# A nanobody against a Trinickia dinghuensis protein

The target is the surface-adhesin protein E-like domain-containing protein of Trinickia dinghuensis.

Target sequence, possibly a single domain: MCASREAVRILQVLRNLLVMMAVITSTSRAYGADWLLAYKDRDGQTDYDRATMVRTGSIVKVWTRTDFMPPKRVAGFRELIGRMVTREIVDCSSRTPATGQETLFDGHLQAVFTWDGDPVFREVSPDSNGAALVMLMCD

Starting nanobody, numbered sequentially: QVQLVESGGGLVQPGGRLRLSCAASGFTFPPAVMQWYRQSPGTERELVAAINLRGDYTDYGDSVKGRFTISRDNAKTTVYLEMNSLKPEDTATYYCSAYQPSYFYWGRGTQVTVSS

A model of the two together, with the target as the first chain:
């Protein structure tokens, strides 16, 4: 038994509704990172993701992304490093940053190394990139 | 509290050899990269050698390739530098360094002097 022309049209309408629902659910679940400039230096640019920033008491946690322009040599890595994505943790009471997870990417954005070690809070020099991050997160 | 303590420096004749050690403490996990740097008076620090966490990739300064060998013992959190065929231009203060995400830790240095 072949489907009638009405059945074919109904199936097309249902398919179009399912595509719209998939698009709607896709867009309703999709949200991008909100990368804002943190600082620049002669090696490149660092942004932070405002969309995933978390404040808990004096502690601020944020993802940063550093793009090296051009990709740079980092001792201990075979590949030139083009991007670094880093979990930054700032203690605003002591005004010290620490780094959690960090992923290094080559100049083609292929991941070459991921580190999951424990963060260590450290003092930062005035006018350093770390001081800029502390000011941005805490002030 | 992180500490890096270098040892094994000294005075040696040209063509001689030394083995430097750097004991690291205060790390919860072994550092991602351990390194040796050197500096002579009036110069900037330069990379001598680096070794990754697994010990399966090493990087050397051009002037020491083939003469120096870096290794690490993660159970002791210690990095070593075997220095062979030493030359007067290898005279410097040698610094141990450890990379842990976005930060470098430094030792106080050990002197190596290559002289007749």
């Amino acid at each position: 038994m072949c489907a009638s022309r009405e059945a074919v049209r109904i199936l097309q309408v249902l398919r179009n509704l399912l595509v719209m629902m998939a698009v709607i659910t896709s867009t309703s679940r999709a949200y991008g990172a909100d990368w804002l400039l943190a600082y620049k230096d002669r090696d490149g640019q660092t942004d932070y993701d405002r969309a995933t920033m978390v404040r808990t008491g004096s502690i601020v946690k944020v993802w940063t992304r550093t793009d090296f322009m051009p990709p740079k040599r980092v001792a201990g890595f075979r590949e030139l490093i083009g991007r670094m994505v880093t979990r930054e943790i700032v203690d605003c009471s002591s005004r010290t940053p620490a780094t959690g997870q960090e992923t290094l990417f080559d100049g083609h954005l292929q991941a070459v190394f991921t580190w999951d070690g424990d963060p260590v809070f450290r003092e930062v020099s005035p006018d350093s990139n770390g001081a800029a991050l502390v000011m941005l997160m805490c002030d | 509290q992180v500490q890096l303590v270098e040892s094994g420096g000294g005075l040696v004749q040209p063509g001689g050899r030394l083995r430097l050690s750097c004991a690291a403490s205060g790390f919860t996990f072994p550092p991602a990269v351990m390194q040796w740097y050197r500096q002579s008076p009036g110069t900037e620090r330069e990379l001598v050698a680096a070794i990754n966490l697994r010990g399966d990739y090493t990087d050397y300064g051009d002037s020491v390739k083939g003469r120096f060998t870096i290794s690490r013992d993660n159970a002791k959190t210690t990095v070593y530098l075997e220095m062979n065929s030493l030359k007067p231009e290898d005279t410097a203060t040698y610094y141990c360094s450890a990379y842990q995400p976005s930060y470098f830790y430094w030792g106080r240095g050990t002197q190596v002097t290559v002289s007749s």

Every structure and binding outcome described here is computed, not measured.

## The binder's loops and the target surface

Does A32R/N52L/Y105I weaken the interaction between the binder and the target? Yes, it is predicted to weaken it greatly. In the parent sequence, meaning the best design so far, A32 rests on target F113, N52 grazes target G76, and Y105 lies against target R122. The variant has no reliable placement, so the cause is unclear. Only improvements are carried forward, and these changes are dropped.

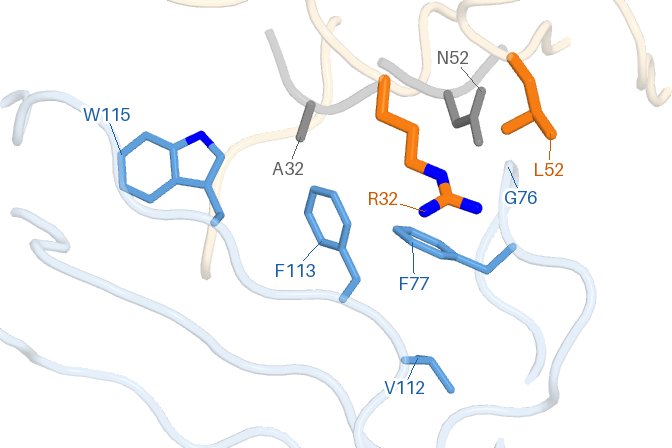
A32R/N52L near target G76, F77 and F113, with old side chains gray, new ones orange and target residues blue. Dashes in these pictures mark polar contacts in a single prediction; the discussion ignores those that don't recur across predictions.

Does F29Y/Y99N reduce the binder's affinity? No, predicted affinity seems steady. Binder F29 sits against target G117, whereas Y29 only brushes it and D118. Binder Y99's hydrogen bond to target E102 disappears, while binder P101 gains contact with target L104, perhaps compensating. The parent sequence stays.

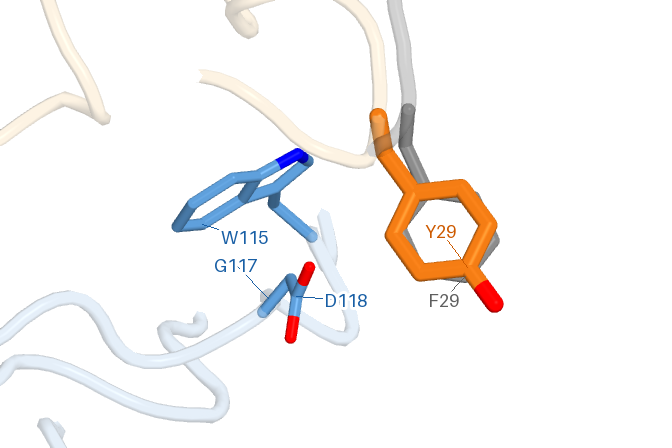
F29Y beside target W115, G117 and D118.

## Around the target's A75 loop

Is A50F/Y57D/D59S a gain-of-affinity combination? No, it sharply reduces predicted affinity. Binder A50 touches target A75, Y57 covers target G76, F77 and R78, and D59 skims the same loop. Phenylalanine may crowd the loop while aspartate gives up a broad aromatic surface, but their effects cannot be separated.

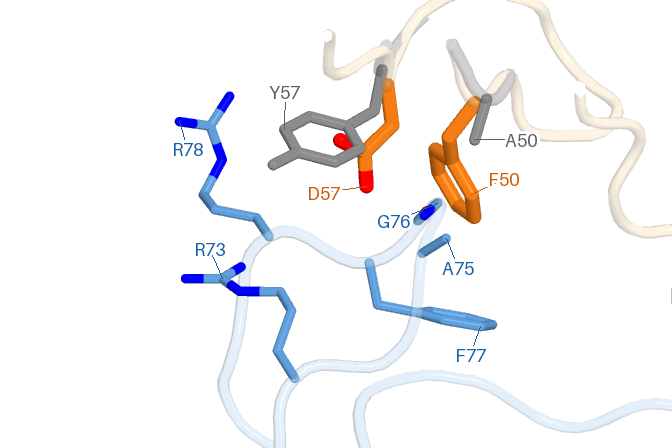
A50F/Y57D laid onto the parent's pose, near target A75, F77 and R78.

What is the verdict on V33H: a help, a hindrance, or neither? A hindrance, according to the prediction. Binder V33 fits against target G76 and F77. Histidine is larger and more polar, and probably suits this close, nonpolar contact poorly.

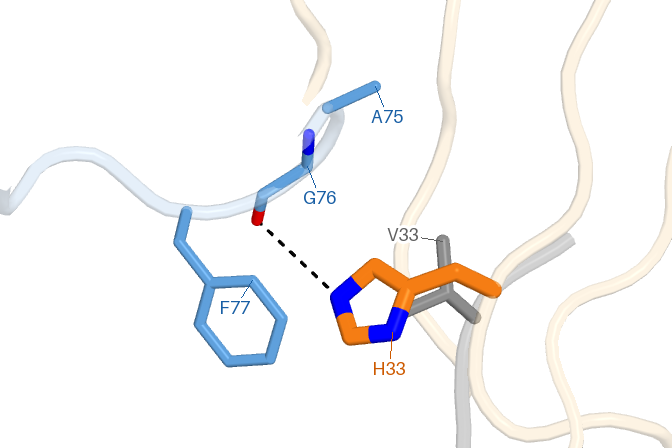
V33H beside target A75, G76 and F77.

Would A50I hurt how this binder sticks to the target? Yes, it is predicted to hurt badly. Binder A50 meets target A75 with just a methyl group, and the variant finds no dependable pose. There may be no room for a branched side chain.

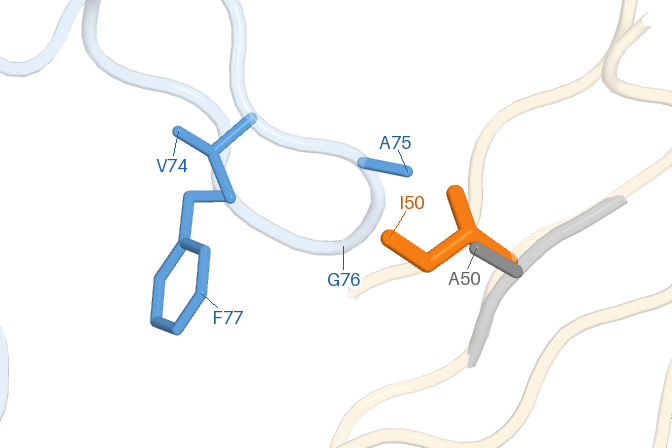
A50I laid onto the parent's pose, near target V74, A75 and G76.

Does N52T/Y105W weaken the interaction? Yes, the modelled interaction is much weaker. Binder N52 hardly reaches target G76, while Y105 leans on target R122. Threonine might reshape its own loop, or tryptophan might be too bulky beside the arginine, but neither is tested alone.

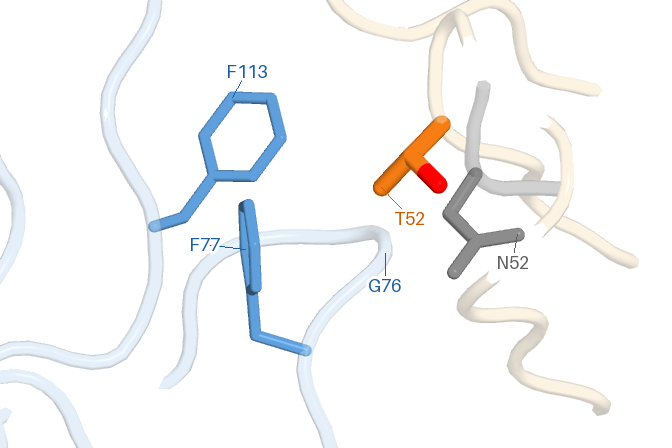
N52T near target G76, F77 and F113.

Does D59Y/S102P reduce affinity? Yes, computed affinity falls steeply. Binder S102 touches target T99 and hydrogen-bonds to target E102. Proline removes that hydroxyl and constrains the backbone, while tyrosine adds bulk where binder D59 skims target A75 and G76. Either could be responsible.

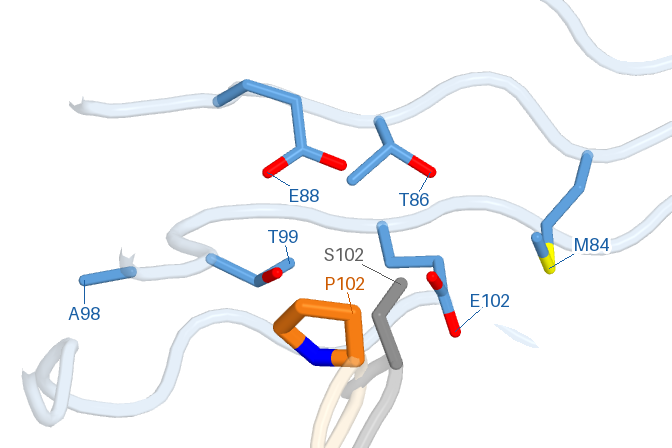
S102P laid onto the parent's pose, near target M84, T99 and E102.

Is A50L a gain-of-affinity change? No, it greatly reduces predicted affinity. Leucine branches farther from the backbone than isoleucine, yet also fares badly in place of the alanine facing target A75. That points to size as the likely problem.

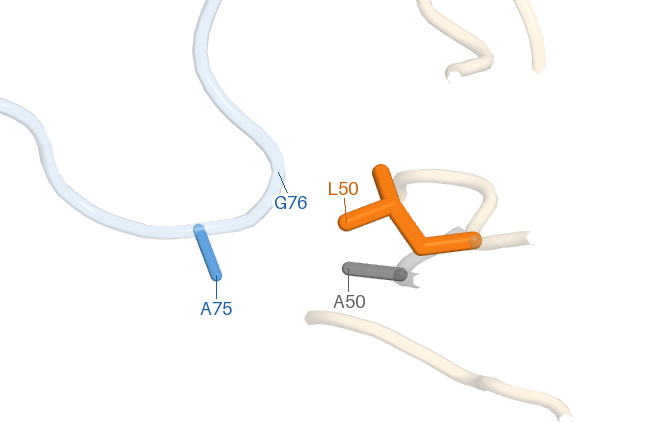
A50L beside target A75 and G76.

Is V33L/Y57Q a help, a hindrance, or neither? A predicted hindrance. Both original binder residues press against target G76 and F77. Leucine may overfill one site, and glutamine lacks the flat ring that covers the loop at the other.

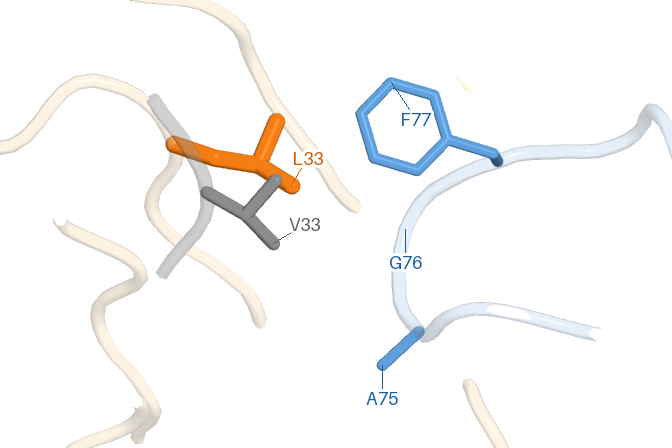
V33L beside target A75, G76 and F77.

## The target's strands and flanking loops

Would T28L/P30G/S102R hurt binding? Yes, it is expected to. Binder T28 contacts target D118, P30 brushes target W115, and S102 bonds to target E102. Arginine could in principle pair with that glutamate, but no reliable pose emerges. Its length, or glycine's added flexibility, may be costly.

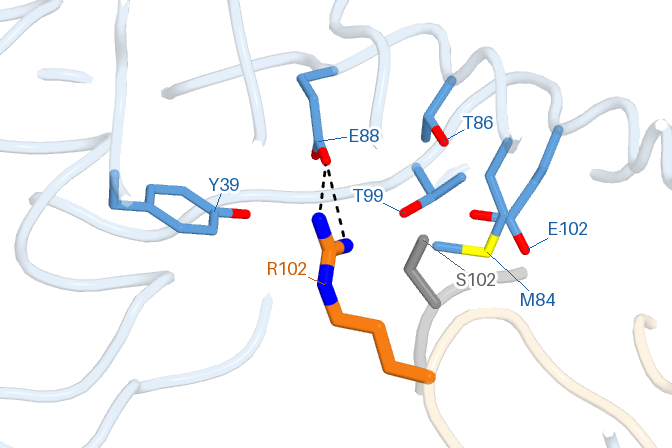
S102R near target E88, T99 and E102.

Does T28I/Y57L/Y105I weaken the interaction? Yes, the model gives a weaker interaction. Aliphatic side chains replace the binder's threonine at target D118 and its tyrosines at target R78 and R122. These charged neighbors may prefer polar or aromatic partners.

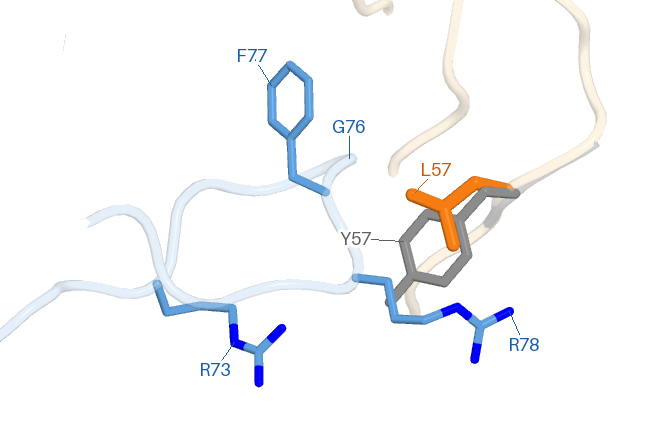
Y57L laid onto the parent's pose, near target G76, F77 and R78.

Does A50F/Y99H/S102H reduce affinity? Yes, predicted affinity drops a long way. Both binder hydroxyls that bond to target E102 are removed, and a large ring replaces the alanine at target A75. The single changes at binder position 50 make crowding plausible, though the histidines may contribute.

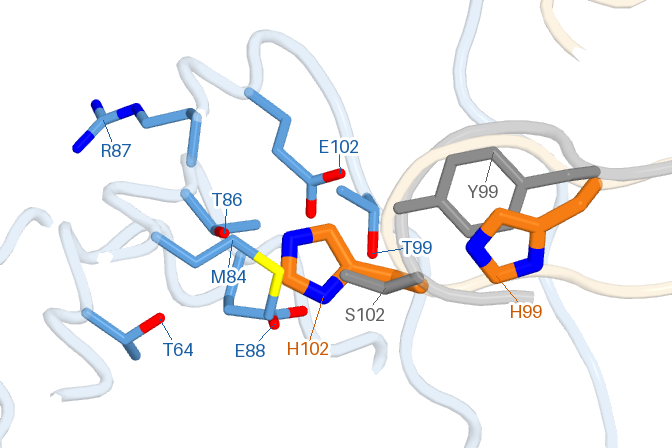
Y99H/S102H laid onto the parent's pose, near target M84, T99 and E102.

Is Y57L/Y105M a gain-of-affinity pair? No, modelled affinity is far lower. The binder again loses the rings lying on target G76 through R78 and on target R122. Hydrophobic character alone seems insufficient at one or both sites.

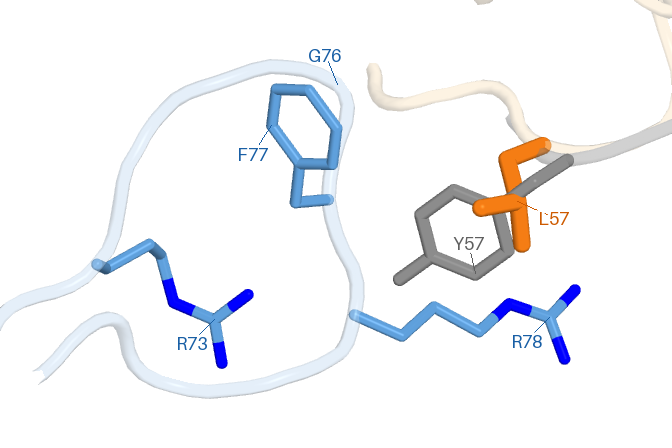
Y57L beside target G76, F77 and R78.

What is the verdict on V33I/Y103L? A hindrance, by the computed result. Isoleucine enlarges the binder residue facing target G76 and F77, while leucine replaces Y103, another ring against target R122. Crowding would fit the earlier results at position 33, but it is not isolated here.

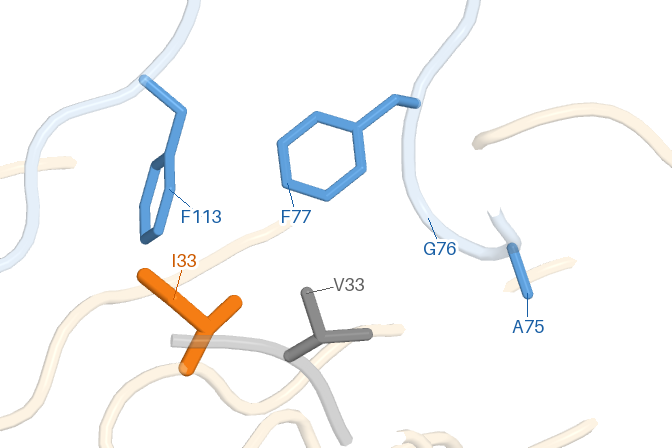
V33I near target G76, F77 and F113.

Would Y57D/S102D hurt how the binder sticks? Yes, it is predicted to hurt severely. One aspartate replaces the binder's ring beside target R78, and any charge attraction fails to rescue the design. The other replaces the serine bonded to target E102, where like charges may repel.

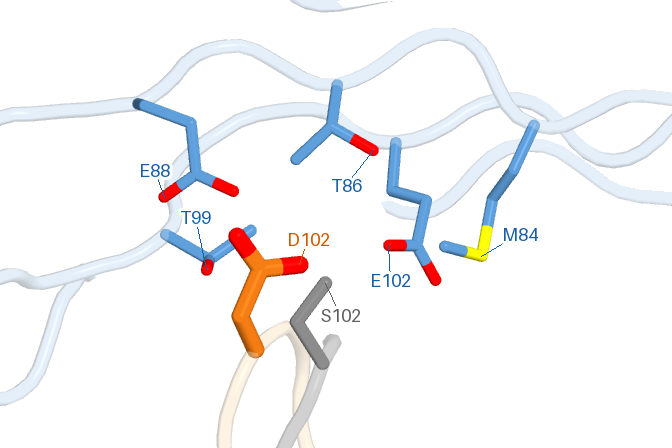
S102D laid onto the parent's pose, near target E88, T99 and E102.

## Around target F77 and W115

Does V33A weaken the interaction? No, the predicted interaction tightens. Alanine keeps the contact with target F77 and gives up the one with G76. Binder Q35 and T28 gain hydrogen bonds to the target backbone at A75 and D118, respectively, and binder Y99 now reaches target F77. The smaller side chain probably lets the surfaces settle together. This design becomes the parent sequence.

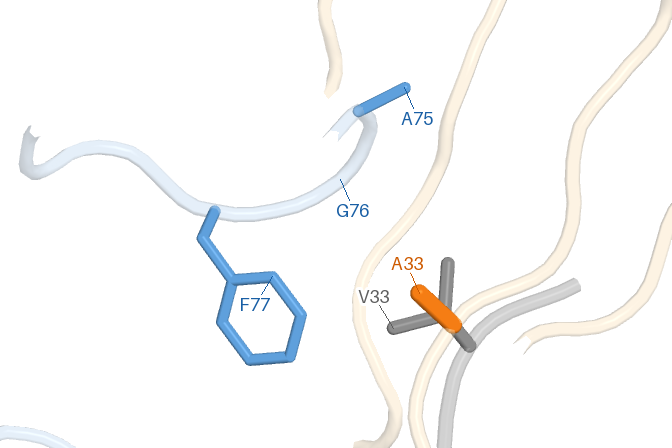
V33A beside target A75, G76 and F77.

Does F29S/Q100S reduce affinity? No, predicted affinity seems to increase. In the parent sequence, F29 lies on target W115 and G117, and Q100 also meets W115. The serines only graze those partners, so the contacts do not explain the gain. Both changes are carried forward.

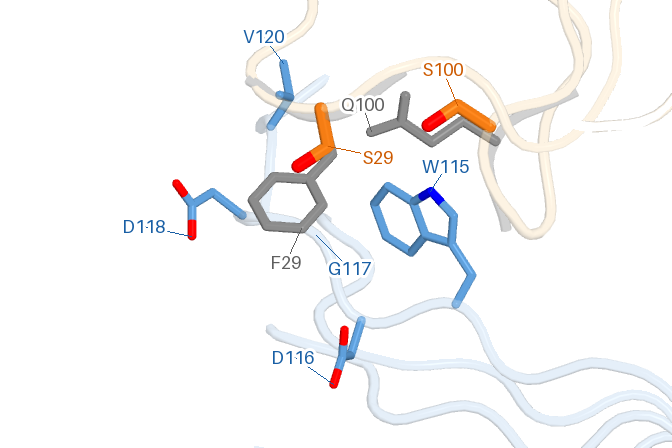
F29S/Q100S near target W115, G117 and D118.

Is R54K/Y99F/F104Y a gain-of-affinity combination? Yes, computed affinity improves. Binder position 99 loses its hydrogen bond to target E102, but its ring now nestles against target V74 and L104 as well as F77, a nonpolar patch that should suit phenylalanine. Before and after, binder position 54 has no steady contact and position 104 only brushes target V74.

Elsewhere, binder S29 gains contact and a backbone hydrogen bond with target W115, and binder A32 reaches target F77. Target E102 loses its contact with binder P101 and its bond to the S102 side chain, and binder Y103 leaves target R122. No single change can take the credit, and all three are kept.

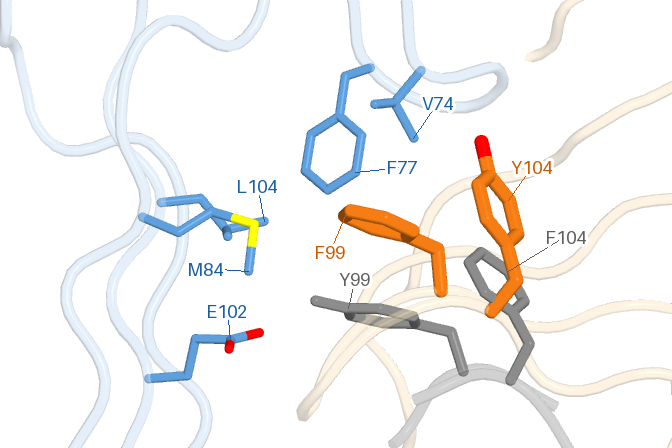
Y99F/F104Y near target V74, F77, E102 and L104.

## The whole interface

The best design carries F29S/V33A/R54K/Y99F/Q100S/F104Y. It is predicted to bind far better than the start, with moderate confidence in its modelled interface.

Final sequence: QVQLVESGGGLVQPGGRLRLSCAASGFTSPPAAMQWYRQSPGTERELVAAINLKGDYTDYGDSVKGRFTISRDNAKTTVYLEMNSLKPEDTATYYCSAFSPSYYYWGRGTQVTVSS

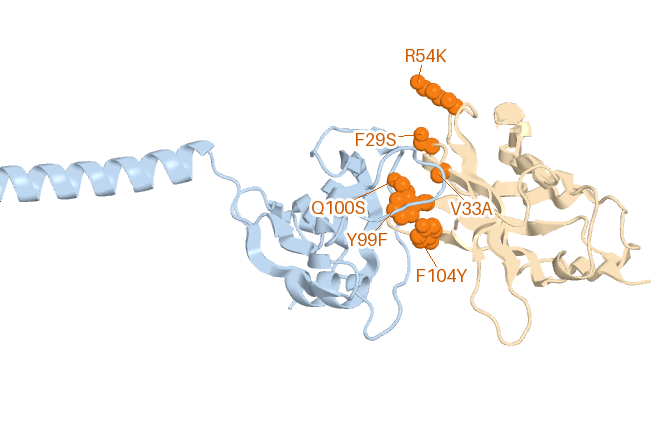
The final complex, with the target pale blue, the binder pale orange and side chains that differ from the start as orange spheres.

The predictions favor a close fit around the target loop from V74 to R78. On the binder, that means alanines at 33 and 50, aromatic rings at 57 and 99, L47 against target A75, and polar Q35 and D59 bonding to the loop's backbone.

Nearby, nonpolar binder residues A32 and L53 cover target F113. Compact binder residues suit the rest: T28 at target D118, S29 and P101 at target W115, and S100 and S102 hydrogen-bonding to target E102, the latter through its backbone while also bonding to target R122.

The clearest thing to avoid is bulk at binder positions 33 and 50. The predictions also disfavor replacing binder N52, Y57, S102 or Y105, though that evidence comes only from combined changes.